Q: What is the target, and where does the binder sit on it?

A: It is a DUF7716 domain-containing protein from Variovorax paradoxus, possibly just one domain of it. The site combines a protruding-type chemistry of leucine, proline and valine side chains with a patch of acidic and aromatic residues.

Q: The target's sequence is: MANEILRMQKISLKEAIEEIENFKGWLYLSPPPWSVESEGFFYSTDVDLLPVDEKKIRDEFEAQGWKSTVSKEDIEDIIENTKNQIEDPSIDQLFEAFNFFYENDAYIEW

The starting design, a 71-residue minibinder, is: PIDLANLSVDDFDLDDPAEEARFLRALFALLASGGSVEFIKRTYKEYRAARDDRERRRREARRNGELLRLQ

Modelled complex:
Amino acid sequence: MANEILRMQKISLKEAIEEIENFKGWLYLSPPPWSVESEGFFYSTDVDLLPVDEKKIRDEFEAQGWKSTVSKEDIEDIIENTKNQIEDPSIDQLFEAFNFFYENDAYIEW
Amino acid sequence: PIDLANLSVDDFDLDDPAEEARFLRALFALLASGGSVEFIKRTYKEYRAARDDRERRRREARRNGELLRLQ
């Protein structure tokens, strides 16, 4: 498990938000407090393989300091919601919306 | 315990975290006991589809402003 994490593609939160179409699964981030430069990775399992214990995997990632956050689909919804309120939102606005969603399970009102 | 030979996601309310946990424990017990790989994979795929449907419903409710009051 630790070696698998070392081989995973690491990206910034900025990259995750700006290039969300390229990713799938759940986003894990370095420990808070977060910024647009926070390092992370997406993780997903293959539905066509034998079942894996996803809770155990999440617990192992978190024991190594990677915080489970939200899904790709959640991020897409955060972006869409923000774009419905702000024409051409900045990365800083999208990051604030991401933090608000994580803390409140809701969309920030602009 | 659940009848593992007839384990089916349809017998569980996946909106209930305890029910989901019961299903997964049964699935992993079946896997550990050497149950049919084909049956286990099919049952797991059905679970994943049901979970995806639940998550889609949650996102839709959130977009409609309804989810906040339930959590």

How do they meet?

A: Every structure and outcome here is computed, and none has been checked by experiment. The binder's Leu27 and Phe28 in helix 1, with Ile40, Lys41 and Tyr44 in helix 2, gather around the target's Leu50, Pro51 and Val52. Farther along helix 2, Arg59, Arg62 and Arg63 form salt bridges with the target's Asp74, Asp77 and Asp105.

Q: What happens with F28Y and L68V in the binder?

A: The variant ranks far lower. Phe28 packs against the target's Pro51, Val52 and Asp53, while Leu68, in a loop, has no steady contact. The variant has no reliable pose, so the contacts cannot show whether the added hydroxyl is responsible.

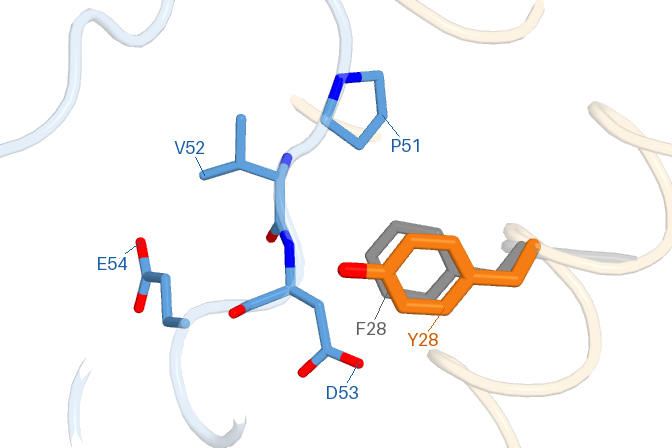
F28Y near the target's Pro51, Val52 and Asp53, with the variant laid onto the earlier pose; in the close-ups, old side chains are gray, new ones orange and target residues blue. Each close-up shows one of several predicted models, with close polar atoms joined by dashes; some don't hold up in repeat predictions, and the text doesn't count them.

Q: And V37I with Y44F?

A: This is a much poorer predicted binder, with no dependable placement. Val37 only grazes the target's Leu50, but Tyr44 rests on its Pro51 and hydrogen-bonds to its Glu54. Phenylalanine cannot make that bond and isoleucine adds bulk, though neither replacement is tested alone.

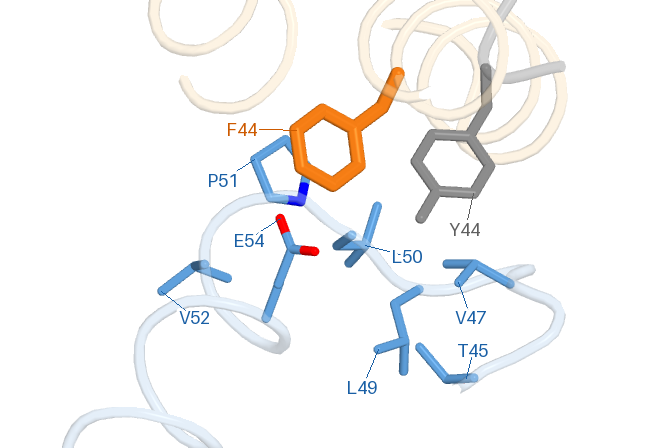
Y44F beside the target's Leu50, Pro51 and Glu54.

Q: How about V37T and L68M?

A: The predicted effect is neutral, and the starting sequence remains the working design. Thr37 brushes the target's Leu50 just as the similarly shaped valine does, and Met68 is as uninvolved as leucine.

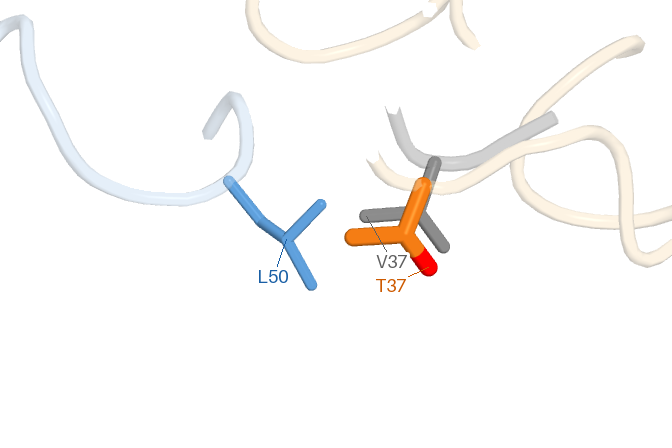
V37T next to the target's Leu50.

Q: What do L31Q, L68V and L70R do?

A: They give a better predicted binder, and all three enter the working design. In helix 1, Leu31 hardly reaches the target's Leu50 and Pro51. Gln31 packs on Leu50 and Val52 and hydrogen-bonds to the Val52 backbone, which leucine's side chain cannot do. That is the likeliest benefit, since loop positions 68 and 70 make no steady contact, but it is not isolated. Other contacts shift too: the binder's Phe28 trades the target's Asp53 for Lys55, and its Lys45 loses a salt bridge to the target's Asp48.

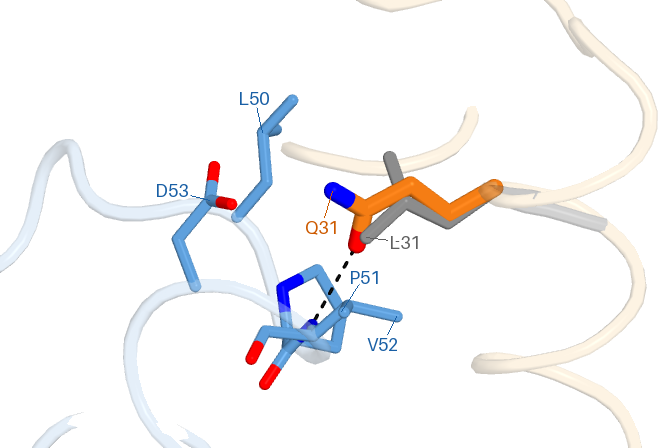
L31Q among the target's Leu50, Pro51 and Val52, with the old binder laid onto the new pose.

Q: What about Y44L, R62Y and R63H?

A: The predicted effect is strongly negative, and the pose becomes uncertain. Leucine removes the ring that meets the target's Pro51 and the bond to its Glu54. Tyrosine removes the charge of Arg62, which bridges to the target's Asp74 and Asp105 while lying against Phe101 and Tyr107. Arg63 only skims that tyrosine in the working design, so the other two losses seem more important.

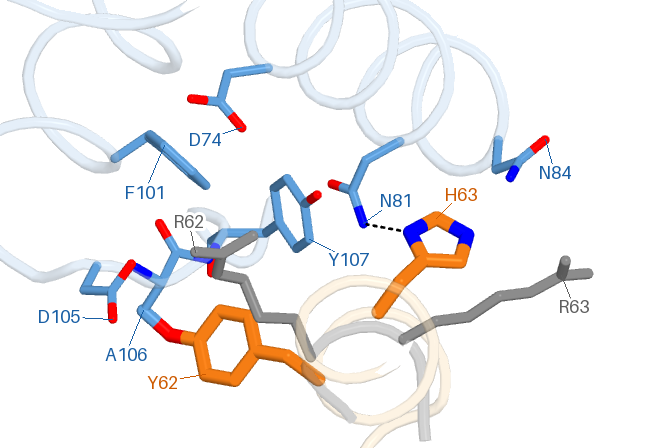
R62Y and R63H near the target's Asp74, Phe101, Asp105 and Tyr107.

Q: Suppose the replacements are R62E and R69A.

A: That variant ranks much lower and has no trustworthy pose. Glutamate puts a negative charge where Arg62 pairs with two target aspartates, so repulsion is plausible. Arg69, in a loop, has only a marginal contact with the target's Glu109 to lose.

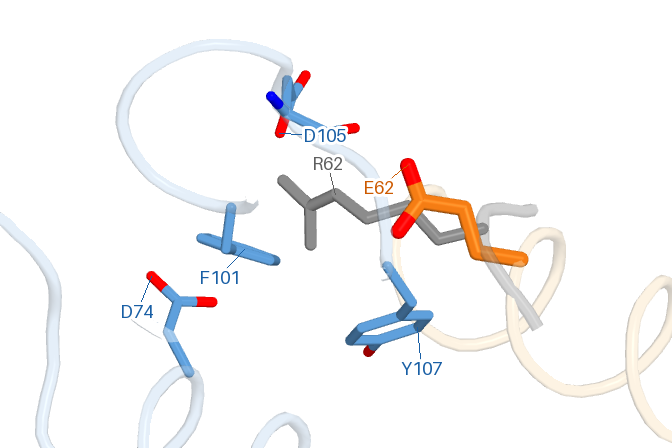
R62E by the target's Asp74 and Asp105, with the variant laid onto the earlier pose.

Q: How does L27M with R62T fare?

A: It is a far poorer predicted binder, without a settled position on the target. Methionine is still hydrophobic and might preserve Leu27's packing on the target's Pro51. Threonine is short and neutral, and cannot reproduce Arg62's salt bridges, making it the more likely cause.

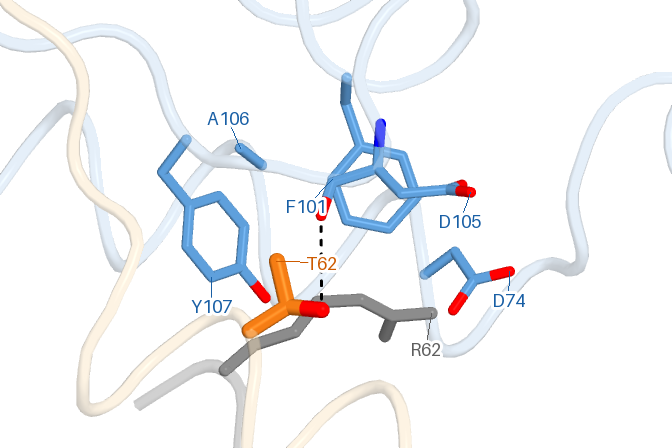
R62T facing the target's Asp74, Phe101, Asp105 and Tyr107.

Q: And R62Q, E66L and R70L together?

A: The ranking drops sharply, and no convincing pose emerges. Glutamine retains some of arginine's length but none of its charge. Leucine also removes the polar group with which the binder's loop residue Glu66 hydrogen-bonds to the target's Asn81, beside a contact with Tyr107. Arg70 has no steady partner.

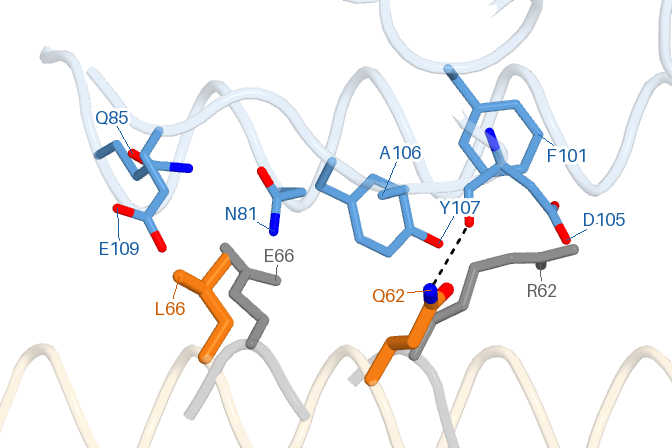
R62Q and E66L near the target's Asn81, Asp105 and Tyr107.

Q: What comes of pairing F28Y with Y44F?

A: The predicted effect is positive, and both join the working design. Tyr28 keeps phenylalanine's contacts with the target's Pro51, Val52 and Lys55. Phe44 gives up the hydrogen bond to the target's Glu54 but packs against Leu50, Pro51 and Glu54, suggesting that broader packing can compensate. The binder's Arg59 also loses its salt bridge to the target's Asp77.

Each replacement appeared earlier in a variant that ranked far lower, with a different partner and before Gln31 was present. Their effect seems to depend on the surrounding sequence.

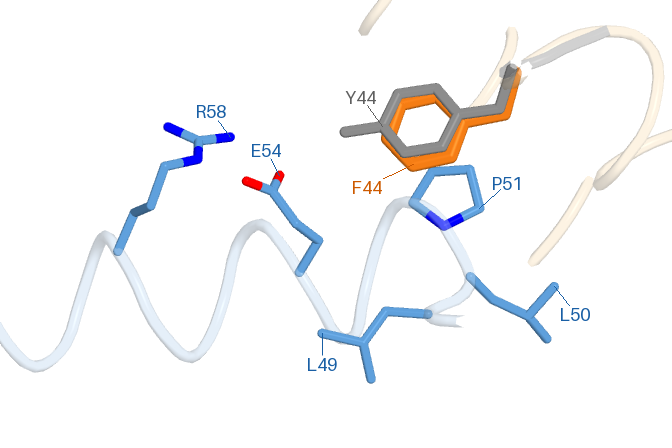
Y44F alongside the target's Leu50, Pro51 and Glu54.

Q: What is the result of F44S, R62Q and L67R?

A: The variant ranks far below the working design and cannot be placed reliably. Serine is too small to cover the target's Leu50 and Pro51 as Phe44 does, and glutamine cannot replace Arg62's salt bridges. Leu67 has no regular contact. Both ends of the interface are altered, and either could account for the result.

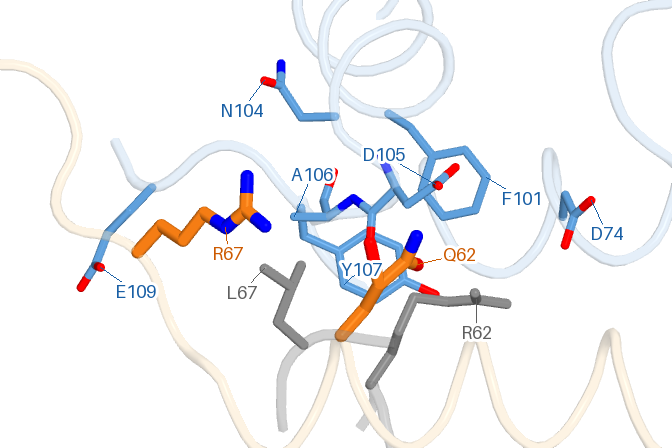
R62Q and L67R near the target's Asp74, Asp105 and Tyr107.

Q: What about R56E and R58D in the binder's helix 2?

A: This is a better predicted binder, and it becomes the working design. Neither position touches the target steadily before or after, so contacts do not explain the gain. Acidic side chains might ease repulsion within this arginine-rich helix, but that is conjecture.

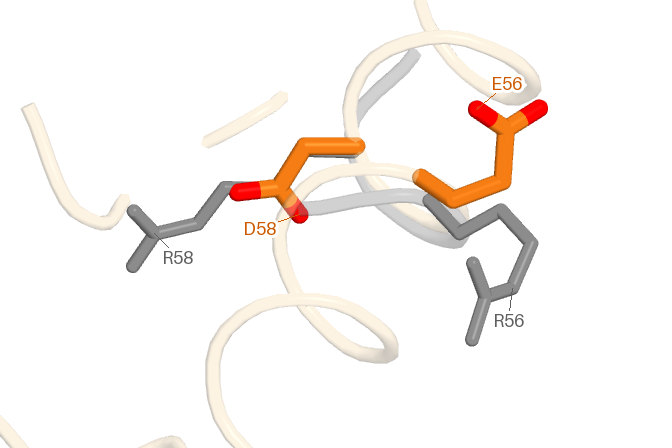
R56E and R58D, with no target residue close enough to be drawn.

Q: How do Q31L and R62K compare?

A: They rank much lower. Leu31 still touches the target's Leu50 but loses Gln31's packing and backbone bond at Val52. Lys62 preserves what Arg62 does in the current working design, bridging to the target's Asp105 and contacting Phe101 and Tyr107. The binder's Tyr28 picks up a bond to the Val52 backbone but leaves Pro51 and Lys55, and Phe44 leaves Leu50. The visible losses point toward position 31, without clearing the lysine.

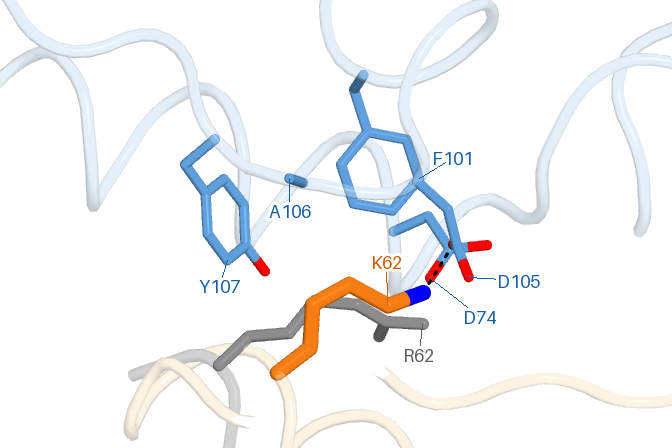
R62K beside the target's Phe101, Asp105 and Tyr107.

Q: And Y28E, K41I and Q71H?

A: Their predicted effect is large and negative. Tyr28 covers the target's Pro51, Val52 and Lys55, whereas Glu28 only grazes Lys55, and the binder's Gln31 slips off Leu50. Ile41 keeps lysine's contact with Leu50, and His71 gains just a faint touch on the target's Asp105. Losing the ring at position 28 is the most plausible explanation.

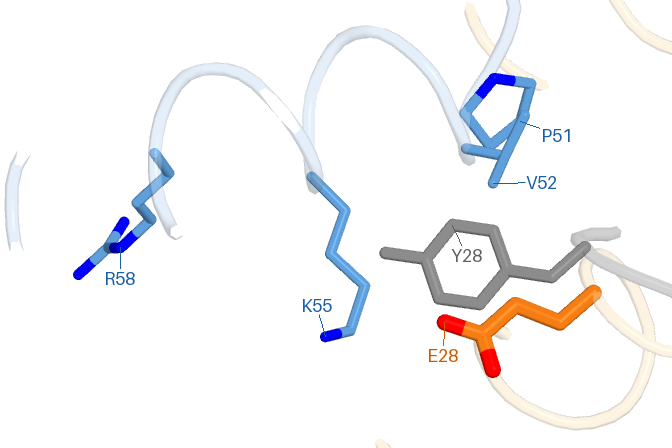
Y28E near the target's Pro51, Val52 and Lys55.

Q: What follows from L27V and R59D?

A: A far poorer predicted binder results, with no reliable pose. Valine may be too short to reach the target's Pro51 as Leu27 does. Arg59 lies against the target's Glu73, near Asp74 and Asp77, where another acid would probably be repelled. The two effects cannot be separated.

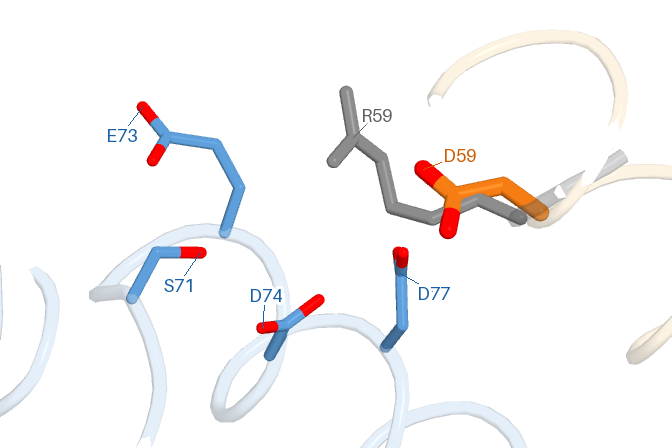
R59D facing the target's Glu73, Asp74 and Asp77.

Q: Where do F39H, F44H and R51I rank?

A: About level with the working design, which stays as it is. His44 keeps a ring on the target's Pro51 and exchanges Phe44's wider packing for a hydrogen bond to Glu54, much like the original tyrosine. The binder's Arg48 loses its bond to the target's Val47 backbone. Binder positions 39 and 51 have no steady contact in either design.

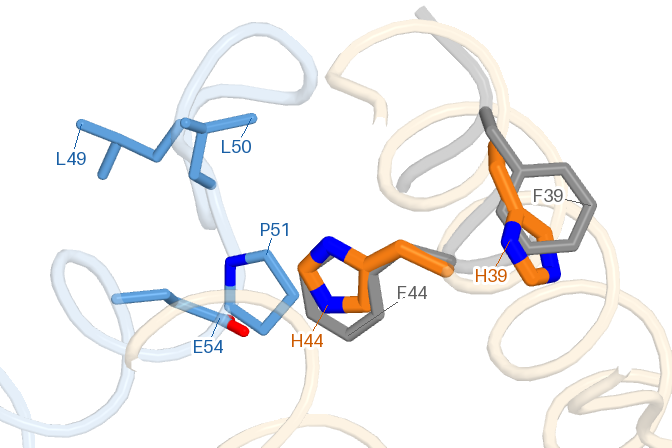
F44H and F39H, with the target's Leu50, Pro51 and Glu54.

Q: What about Q31N, R62H and V68T?

A: The predicted effect is heavily negative, leaving the pose in doubt. Asparagine keeps Gln31's amide but is a carbon shorter, and may miss the target's Val52 backbone. Histidine, shorter than arginine and mostly neutral, is an unlikely substitute in the salt bridge to the target's Asp105. Val68 scarcely touches that aspartate.

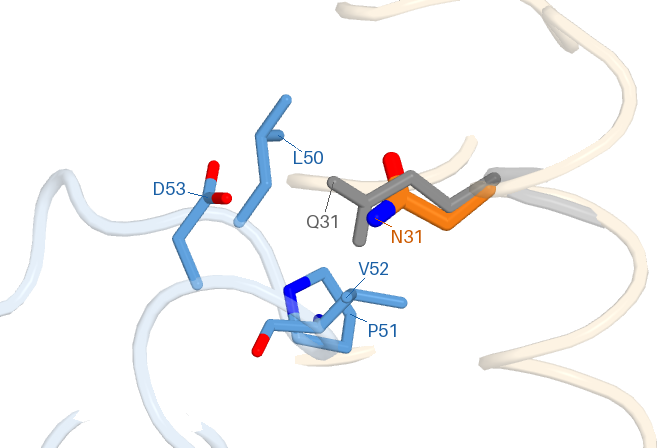
Q31N by the target's Leu50 and Val52, with the variant laid onto the earlier pose.

Q: How does F44Y with R59P turn out?

A: It ranks far lower and finds no dependable pose. Tyrosine at position 44 sat on the target's Pro51 in earlier working designs, so suspicion falls on proline. It removes Arg59's contact with the target's Glu73 and, lacking a backbone NH, tends to disrupt a helix.

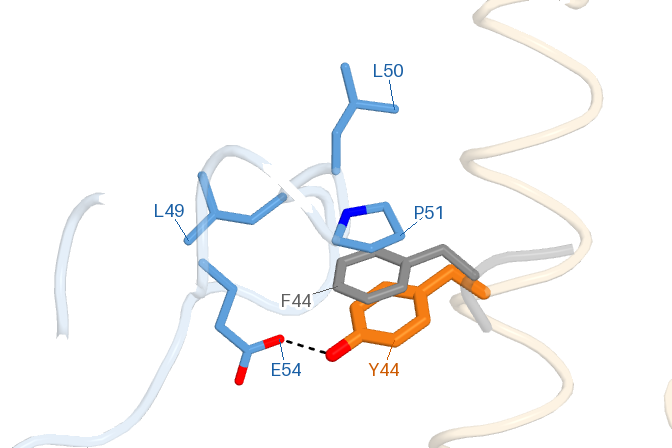
F44Y beside the target's Leu50, Pro51 and Glu54.

Q: And Q31R, R48K and Q71K?

A: This combination is a much poorer predicted binder. Arg31 hydrogen-bonds to the target's backbone at Pro51 instead of Val52, and Lys48 shifts Arg48's backbone bond from the target's Val47 to Asp46. Position 71 stays out of contact. The binder's Tyr28 gains a bond to Val52 but leaves Lys55, while Phe44 loses the target's Leu50 and Glu54. The new bonds apparently do not make up for the disturbed packing.

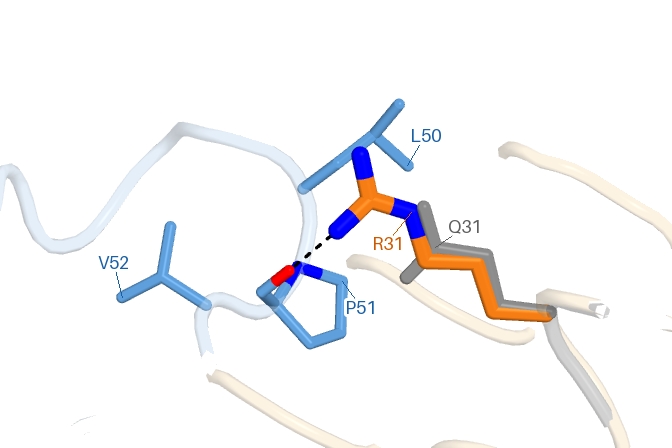
Q31R near the target's Leu50, Pro51 and Val52, with the old binder laid onto the new pose.

Q: What do Y28R, A29R and Q31E do?

A: They send the ranking far lower, with no credible pose. Arg28 replaces the ring on the target's Pro51 and Val52 with a positive charge near its Lys55. Glu31 has glutamine's shape but lacks the amide that can donate a hydrogen bond. Ala29 has no steady contact, so the other two replacements are likelier causes.

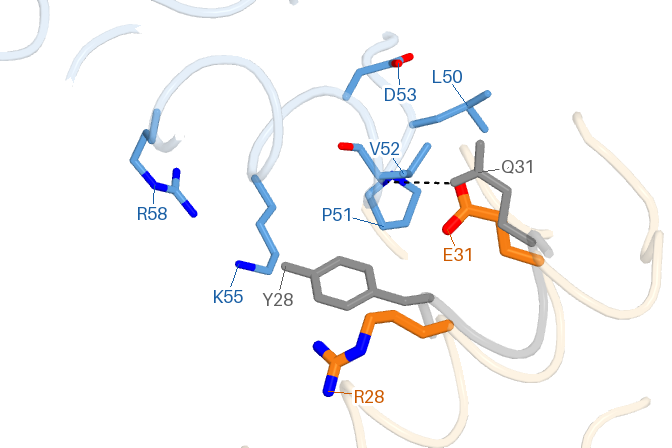
Q31E and Y28R among the target's Leu50, Pro51, Val52 and Lys55.

Q: Which design is best overall?

A: The one carrying F28Y, L31Q, Y44F, R56E, R58D, L68V and L70R. It is a far better predicted binder than the start, and its interface is modelled with confidence.

Its sequence is: PIDLANLSVDDFDLDDPAEEARFLRALYALQASGGSVEFIKRTFKEYRAARDDREERDREARRNGELVRRQ

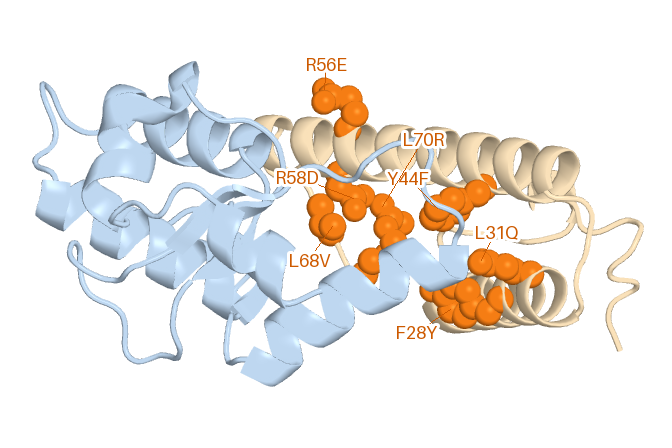
The final complex, with the target pale blue, the binder pale orange and side chains that differ from the start as orange spheres.

Q: What does this target want from a binder?

A: The predictions favor close packing around the target's Leu50, Pro51 and Val52, supplied by the binder's Leu27, Ile40, Lys41 and rings at positions 28 and 44. Tyrosine or phenylalanine can serve at 28, and either of those or histidine at 44, depending on context. Glutamine is favored at binder position 31, where it bonds to the target's Val52 backbone, and Arg48 adds a backbone bond at the target's Val47.

At the acidic patch, the predictions favor long, positive side chains. The binder's Arg62 pairs with the target's Asp105 against Phe101 and Tyr107, Arg59 lies on Glu73, and Arg63 pairs with Asp77. Every variant replacing Arg62 ranks far lower, even with lysine, although each carries other replacements too.

With the same caution, the predictions argue against losing either ring, replacing Gln31, putting acids at binder positions 59 or 62, or introducing proline at 59. Acids are accommodated at binder positions 56 and 58, which make no steady contact with the target.